Biochemist: The target is a Ner winged helix-turn-helix DNA-binding domain-containing protein from Alphaproteobacteria, possibly just one domain: MHMGMNSQKTLPTEPHERAVWVLGQLRLRGESYASISRKAGKSRFAARQAMYQPSAELERALADALEMPVHQLFPERFDGKGRRIHQERGAAA

The starting binder is an antibody Fv, its heavy (HC) and light (LC) chains each numbered sequentially: VH: EVKLQESGPSLVKPSQTLSLTCSVTGDSIKSDYWSWIRQFPGNRLEYMGFVGYEGNTYYNPSLKSRISITRDTSKNQYYLDLNSVTTEDTAVYYCANGDMDYWGQGTTVTVSS VL: DIELTQSPATLSVTPGNSVSISCRASQSLEDSPDDQDLFWYQQKSHESPRLLIKYASTLESGIPSRFSGSGSGTDFTLSINSVETEDLAVYFCQQAFSGLATFGGGTKLEIK

In silico complex, binder last:
Amino acid sequence: MHMGMNSQKTLPTEPHERAVWVLGQLRLRGESYASISRKAGKSRFAARQAMYQPSAELERALADALEMPVHQLFPERFDGKGRRIHQERGAAA
Amino acid sequence: EVKLQESGPSLVKPSQTLSLTCSVTGDSIKSDYWSWIRQFPGNRLEYMGFVGYEGNTYYNPSLKSRISITRDTSKNQYYLDLNSVTTEDTAVYYCANGDMDYWGQGTTVTVSS
Amino acid sequence: DIELTQSPATLSVTPGNSVSISCRASQSLEDSPDDQDLFWYQQKSHESPRLLIKYASTLESGIPSRFSGSGSGTDFTLSINSVETEDLAVYFCQQAFSGLATFGGGTKLEIK
Repeated sequence: MHMGMNSQKTLPTEPHERAVWVLGQLRLRGESYASISRKAGKSRFAARQAMYQPSAELERALADALEMPVHQLFPERFDGKGRRIHQERGAAA
Repeated sequence: EVKLQESGPSLVKPSQTLSLTCSVTGDSIKSDYWSWIRQFPGNRLEYMGFVGYEGNTYYNPSLKSRISITRDTSKNQYYLDLNSVTTEDTAVYYCANGDMDYWGQGTTVTVSS
Repeated sequence: DIELTQSPATLSVTPGNSVSISCRASQSLEDSPDDQDLFWYQQKSHESPRLLIKYASTLESGIPSRFSGSGSGTDFTLSINSVETEDLAVYFCQQAFSGLATFGGGTKLEIK
């Protein structure tokens, strides 16, 4: 049985479990977190870090590689209409 | 070439907040994510956390209730606040970029009465 | 957390000889076969760590070619061919496979 990237019930919601699952899906497509980061022009860790903390650019890169909507991959980062929830920034300007 | 330099007090009393600054030159802090790492007596290194491209943060769970990492993009600086320190927080504190190929020189912080 | 266990804790070597340092991870660090999330650092006395090897086997720019890295999955090796006196340092492995980096306990290289 193929566990594709369609909106299946098996998508983990716990961040670490999801990060491991996404890596498996990337590897099936000949990709990795490092390769996604390189294609995005970011440091090697950027795509993996996006699995743990919001990053609009890397989230889109990951979702595109998995051929799924970004709000399905990171449902907790979007509202019920698929719009990104504003993220808190660190201090200062 | 990116350069990082830590600054702050070298002595902090127990129960106080340790506050450090990392000043970055040679690149904008908006273009990477930025880390704090500490090294205890006896050489053990501990990754403390980072502030990301969008100002978002991720912290070592062992520190999560005590740590805050923030940034000021207009000053090109990012900061470490570690509250409720004990003598076990005595260490050399380093800042580093996302790939950890650029490190500051480190600053020694002693927690003592 | 992913634990990294380095061995040995201390090495003593005569200049010109070669050494190997082992780093074992508690779980696989493989992002892809060519992209192991394992890094090696050198730290000389009173200095910050210096990146030597990235992705288990890629030599960082400016690092002498006597340094090399190998391994995959959970078992990794830093090799120093024909050790020189300036290689006196502590060597650390570091993983970036999880969202939280961790470091090995270090290996002190002593020069006889």

Where does it sit?

Structural biologist: On helices and loops around target R44, F45 and R48, a basic, partly aromatic surface. Every structure and outcome here is computed, without experimental confirmation.

Biochemist: Does HC Y53→N/E54→S help or hurt?

Structural biologist: It is predicted to hurt. Originally, HC Y53 hydrogen-bonds to target S43 and touches A46, while HC E54 meets target S55. The variant cannot be placed reliably, so no new contacts explain the loss.

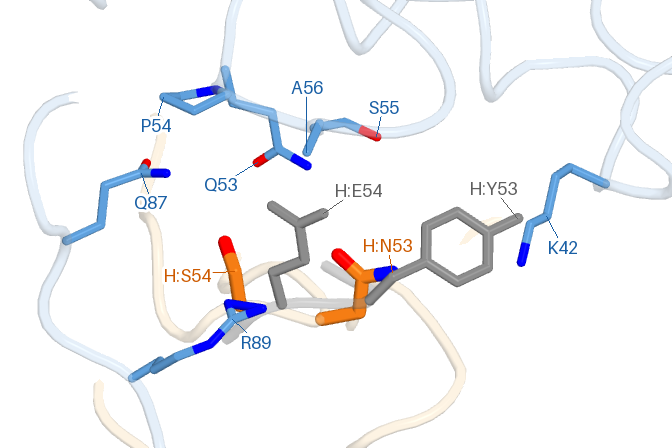
HC Y53→N/E54→S near target K42, Q53 and S55, with old side chains gray, new ones orange and target residues blue. Each close-up shows one of several predicted models, with close polar atoms joined by dashes; only those that persist from model to model count as bonds in the text.

Biochemist: Does HC Y53→F/LC A101→W bind more tightly than the start?

Structural biologist: Yes, far more tightly in the prediction, making it the incumbent. HC 53 trades target S43 and A46 for K42 and L58, while LC W101 reaches target F45, which alanine does not. Both plausibly bury nonpolar surface, but the credit cannot be divided.

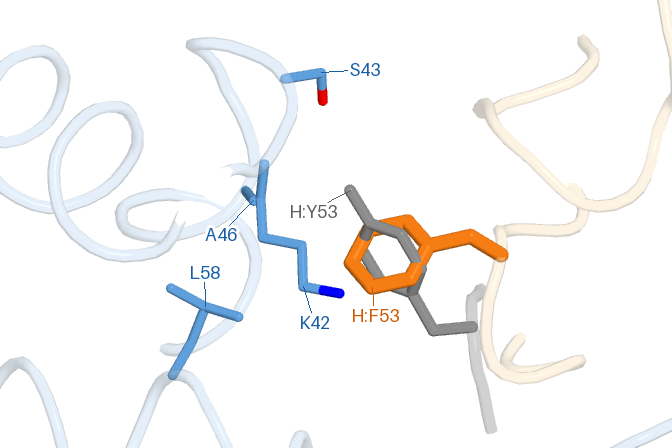
HC Y53→F with target K42, S43, A46 and L58.

Biochemist: Does HC D32→N/LC D35→E leave binding intact?

Structural biologist: Yes, predicted binding improves, and both replacements carry forward. HC 32, previously just grazing target S43, now hydrogen-bonds to its backbone and lies against K42. The longer LC E35 leaves target R44 for a salt bridge with R38 and a hydrogen bond to S32. Target R44 also loses LC D37 but gains HC D99.

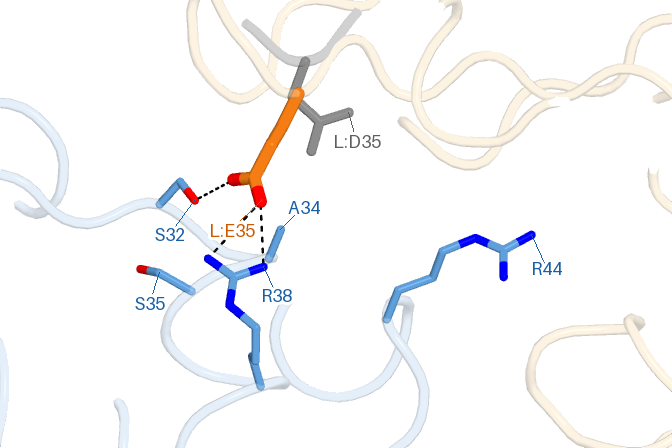
LC D35→E with target S32, R38 and R44.

Biochemist: Does LC S32→D give the target a stronger partner?

Structural biologist: No, a weaker one is expected. A glancing contact moves from target S32 to R27, and neighboring LC D31 loses its hydrogen bond to target S32. Another carboxylate may unsettle this acidic loop.

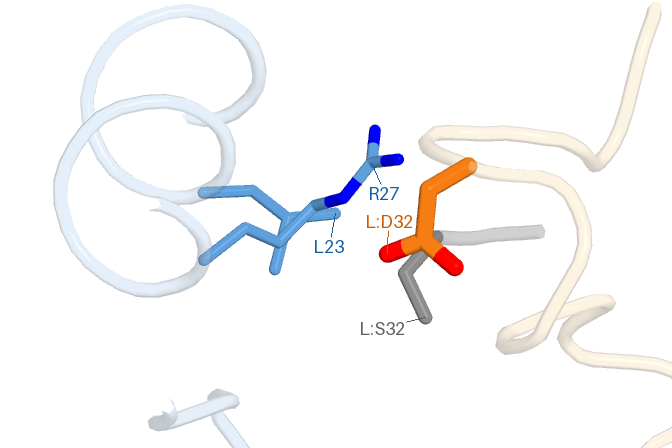
LC S32→D near target L23 and R27, with the old binder laid onto the new pose.

Biochemist: Good or bad for binding: HC G98→K?

Structural biologist: Bad, as modelled. Glycine only brushes target S43 and F45; lysine rests against F45 and Q49. However, HC N32 loses target K42 and its bond to the S43 backbone, suggesting that the bulk displaces it.

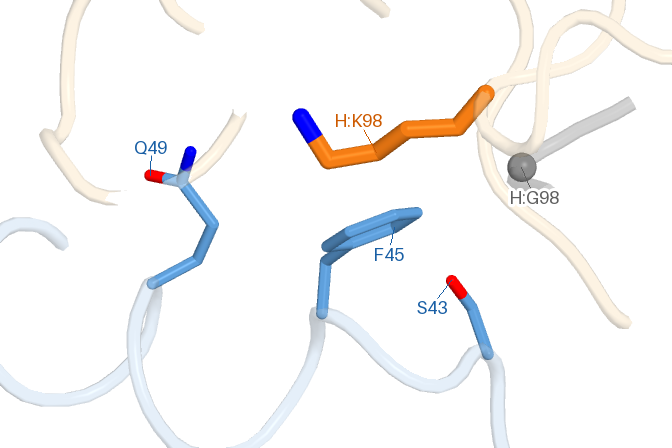
HC G98→K with target S43, F45 and Q49.

Biochemist: Does HC Y33→H/LC G99→N help or hurt?

Structural biologist: It hurts predicted binding. Either ring at HC 33 touches target A46, and LC 99 keeps its backbone bond to target Q49 while adding Y52. HC N32 loses packing against target S43, but the contacts offer no clear explanation.

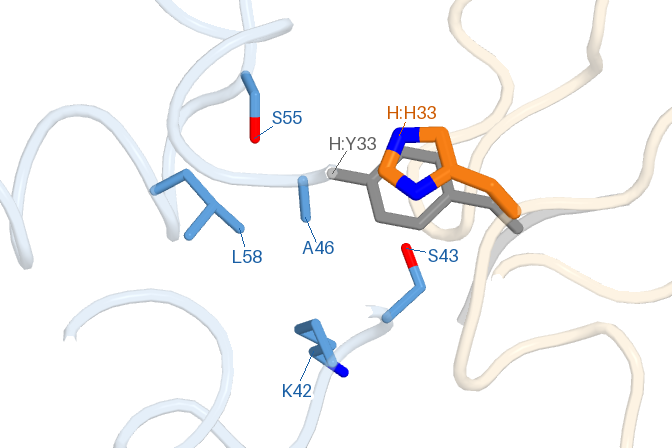
HC Y33→H with target K42, S43 and A46.

Biochemist: Does HC M100→L/LC E30→W bind more tightly than the incumbent?

Structural biologist: No, computed binding is far weaker. HC 100 loses target F45, and LC 30 exchanges its salt bridge with target R27 for packing alone. LC D31 also loses hydrogen bonds to target S32 and Y33. That polar damage may matter, though neither replacement is tested alone.

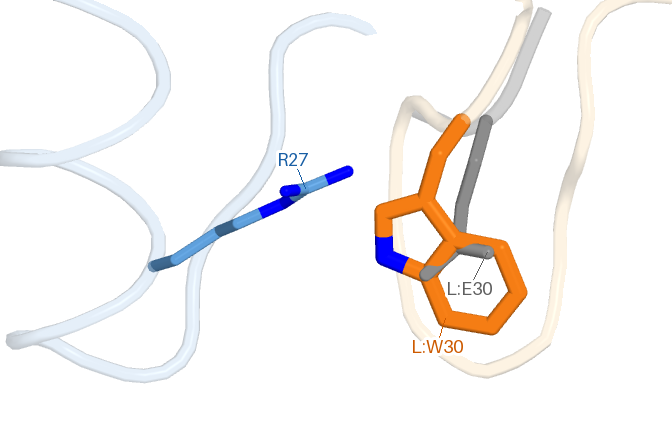
LC E30→W with target R27.

Biochemist: Does LC F97→Y leave binding intact?

Structural biologist: No, it is predicted to impair binding. The residue keeps its contacts with target R48 but leaves L23 for H16. The added hydroxyl probably suits the nonpolar leucine poorly.

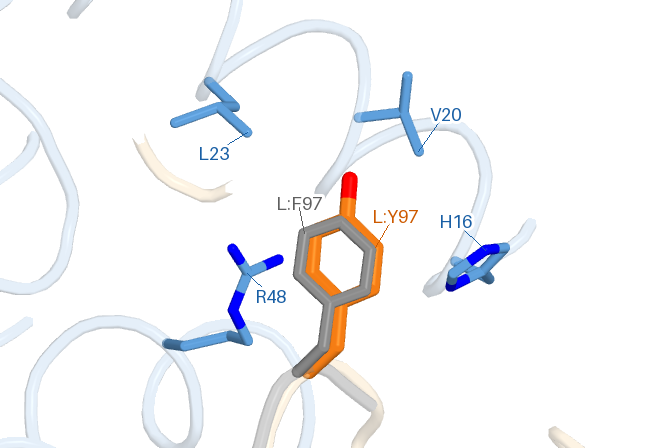
LC F97→Y with target H16, V20, L23 and R48.

Biochemist: Does HC F53→M/D99→E make a stronger partner?

Structural biologist: No, a far weaker one by prediction. In the incumbent, HC F53 lies against target K42, E57 and L58, while HC D99 holds target R44 through a salt bridge and backbone hydrogen bonds. Ring shape or acid length could matter, but the variant's placement is too uncertain to tell.

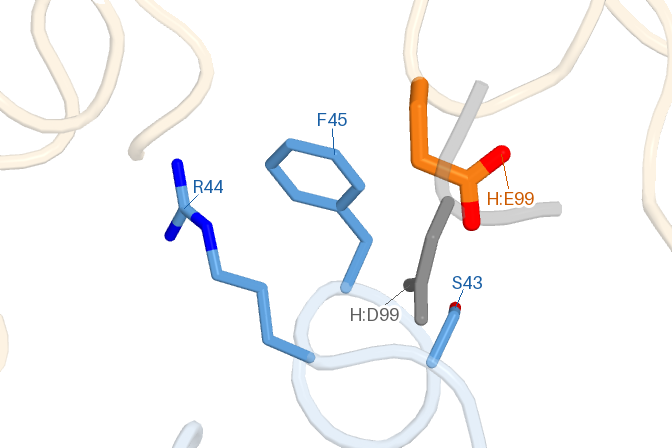
HC D99→E with target S43, R44 and F45.

Biochemist: Is HC Y59→N good or bad for binding?

Structural biologist: Bad, the prediction says. Neither residue touches the target consistently, yet HC N32 loses its hold on target K42 and S43. The effect is presumably indirect, perhaps through loop support.

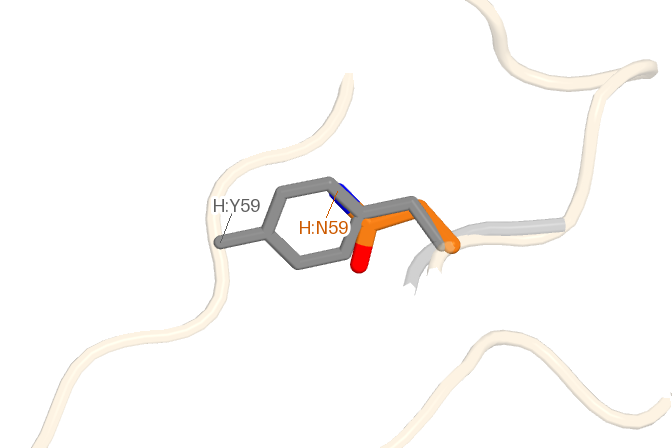
HC Y59→N, with the old binder laid onto the new pose and no target residue close enough to draw.

Biochemist: Does HC G98→L help or hurt?

Structural biologist: It hurts, as modelled. Leucine makes fuller contact with target S43 and F45 than glycine does, but HC N32 loses packing against that serine. Lysine also disturbs HC N32, so size looks like the shared problem.

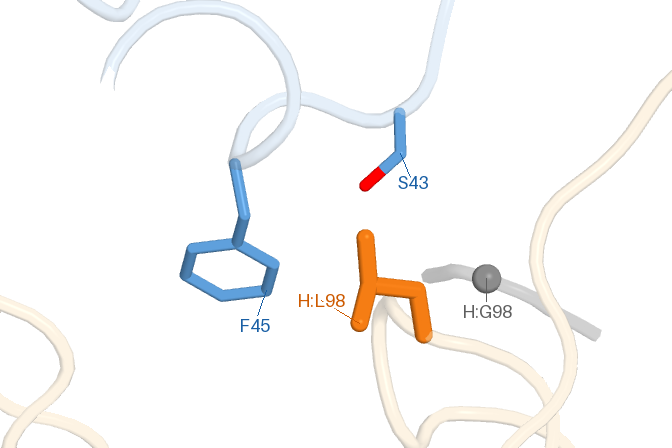
HC G98→L with target S43 and F45.

Biochemist: Does HC F53→Y/LC D31→E bind more tightly than the incumbent?

Structural biologist: No, weaker binding is expected. The restored tyrosine trades target E57 and L58 for A46 and a bond to the S43 backbone, which HC N32 loses, suggesting competition. LC E31 keeps the salt bridge to target R48 and adds L23, but lacks the hydrogen bond to target S32. Either replacement could be responsible.

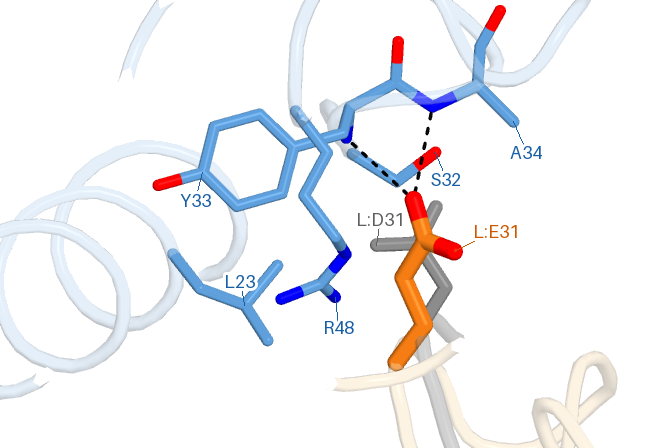
LC D31→E with target L23, S32, Y33, A34 and R48.

Biochemist: Does LC A96→F leave binding intact?

Structural biologist: Yes, it improves predicted binding and joins the incumbent. Alanine touches only target F45, whereas phenylalanine spans R44 and F45, and HC Y33 and F50 also close onto that target ring. This aromatic packing apparently outweighs losing the contact of HC M100 with target F45 and the salt bridge of LC D37 with target R48.

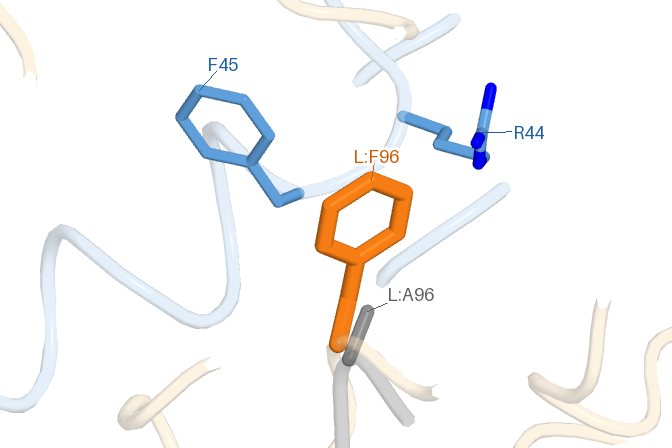
LC A96→F with target R44 and F45.

Biochemist: Does LC S32→D/S98→Q give the target a stronger partner?

Structural biologist: No, a much weaker one is predicted. Both serines make only faint contact. LC D32 now touches target L23 and pairs with R27, and LC Q98 rests on target H16 and Y52. But the binder shifts, and HC Y33 and F50 lose target F45, which may cost more than the new contacts provide.

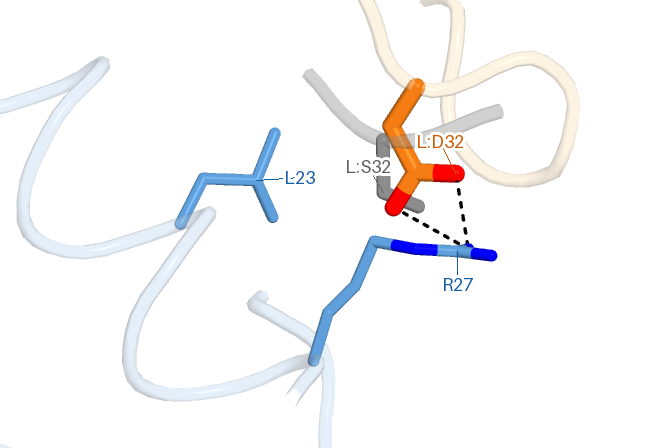
LC S32→D near target L23 and R27, with the old binder superimposed on the new pose.

Biochemist: Good or bad for binding: LC D34→Q?

Structural biologist: Neither; computed binding is about the same, so the incumbent stays. Neither side chain steadily contacts the target, suggesting this charge is dispensable.

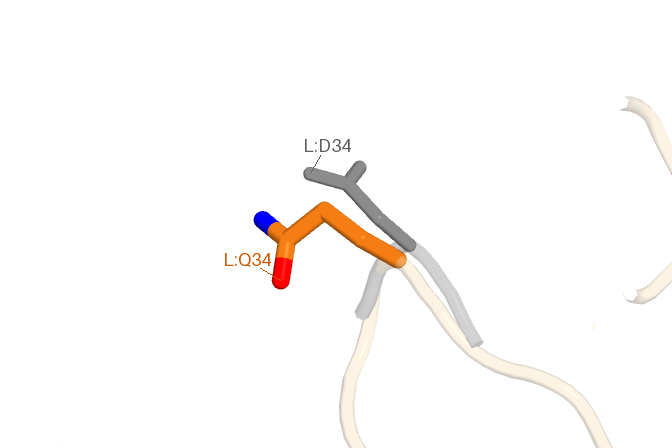
LC D34→Q, with no target residue close enough to draw.

Biochemist: Which design is best overall?

Structural biologist: The one carrying HC D32→N/Y53→F and LC D35→E/A96→F/A101→W. It is predicted to bind far better than the start, with moderate confidence in the interface. Its sequence is: VH: EVKLQESGPSLVKPSQTLSLTCSVTGDSIKSNYWSWIRQFPGNRLEYMGFVGFEGNTYYNPSLKSRISITRDTSKNQYYLDLNSVTTEDTAVYYCANGDMDYWGQGTTVTVSS VL: DIELTQSPATLSVTPGNSVSISCRASQSLEDSPDEQDLFWYQQKSHESPRLLIKYASTLESGIPSRFSGSGSGTDFTLSINSVETEDLAVYFCQQFFSGLWTFGGGTKLEIK

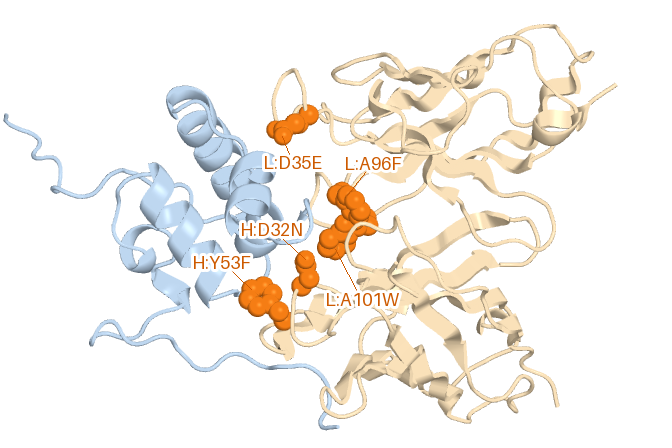
The final complex, with the target pale blue, the binder pale orange and side chains that differ from the start as orange spheres.

Biochemist: What does this target want from a binder?

Structural biologist: The predictions favor aromatic rings around target F45, supplied by LC F96 and W101 and HC Y33 and F50. They lean toward phenylalanine over tyrosine beside target leucines, at LC 97 and, less certainly, HC 53. Acids at HC 99 and LC 30, 31 and 35 pair with target R44, R27, R48 and R38 respectively, while the amide of HC N32 bonds to the target backbone. Several of these preferences rest on paired replacements.

The predictions disfavor bulk at HC G98, aspartate at LC 32 and asparagine in place of HC Y59. They also caution against adding contacts at the expense of the hydrogen bonds of HC N32 and LC D31 or the aromatic cluster around target F45.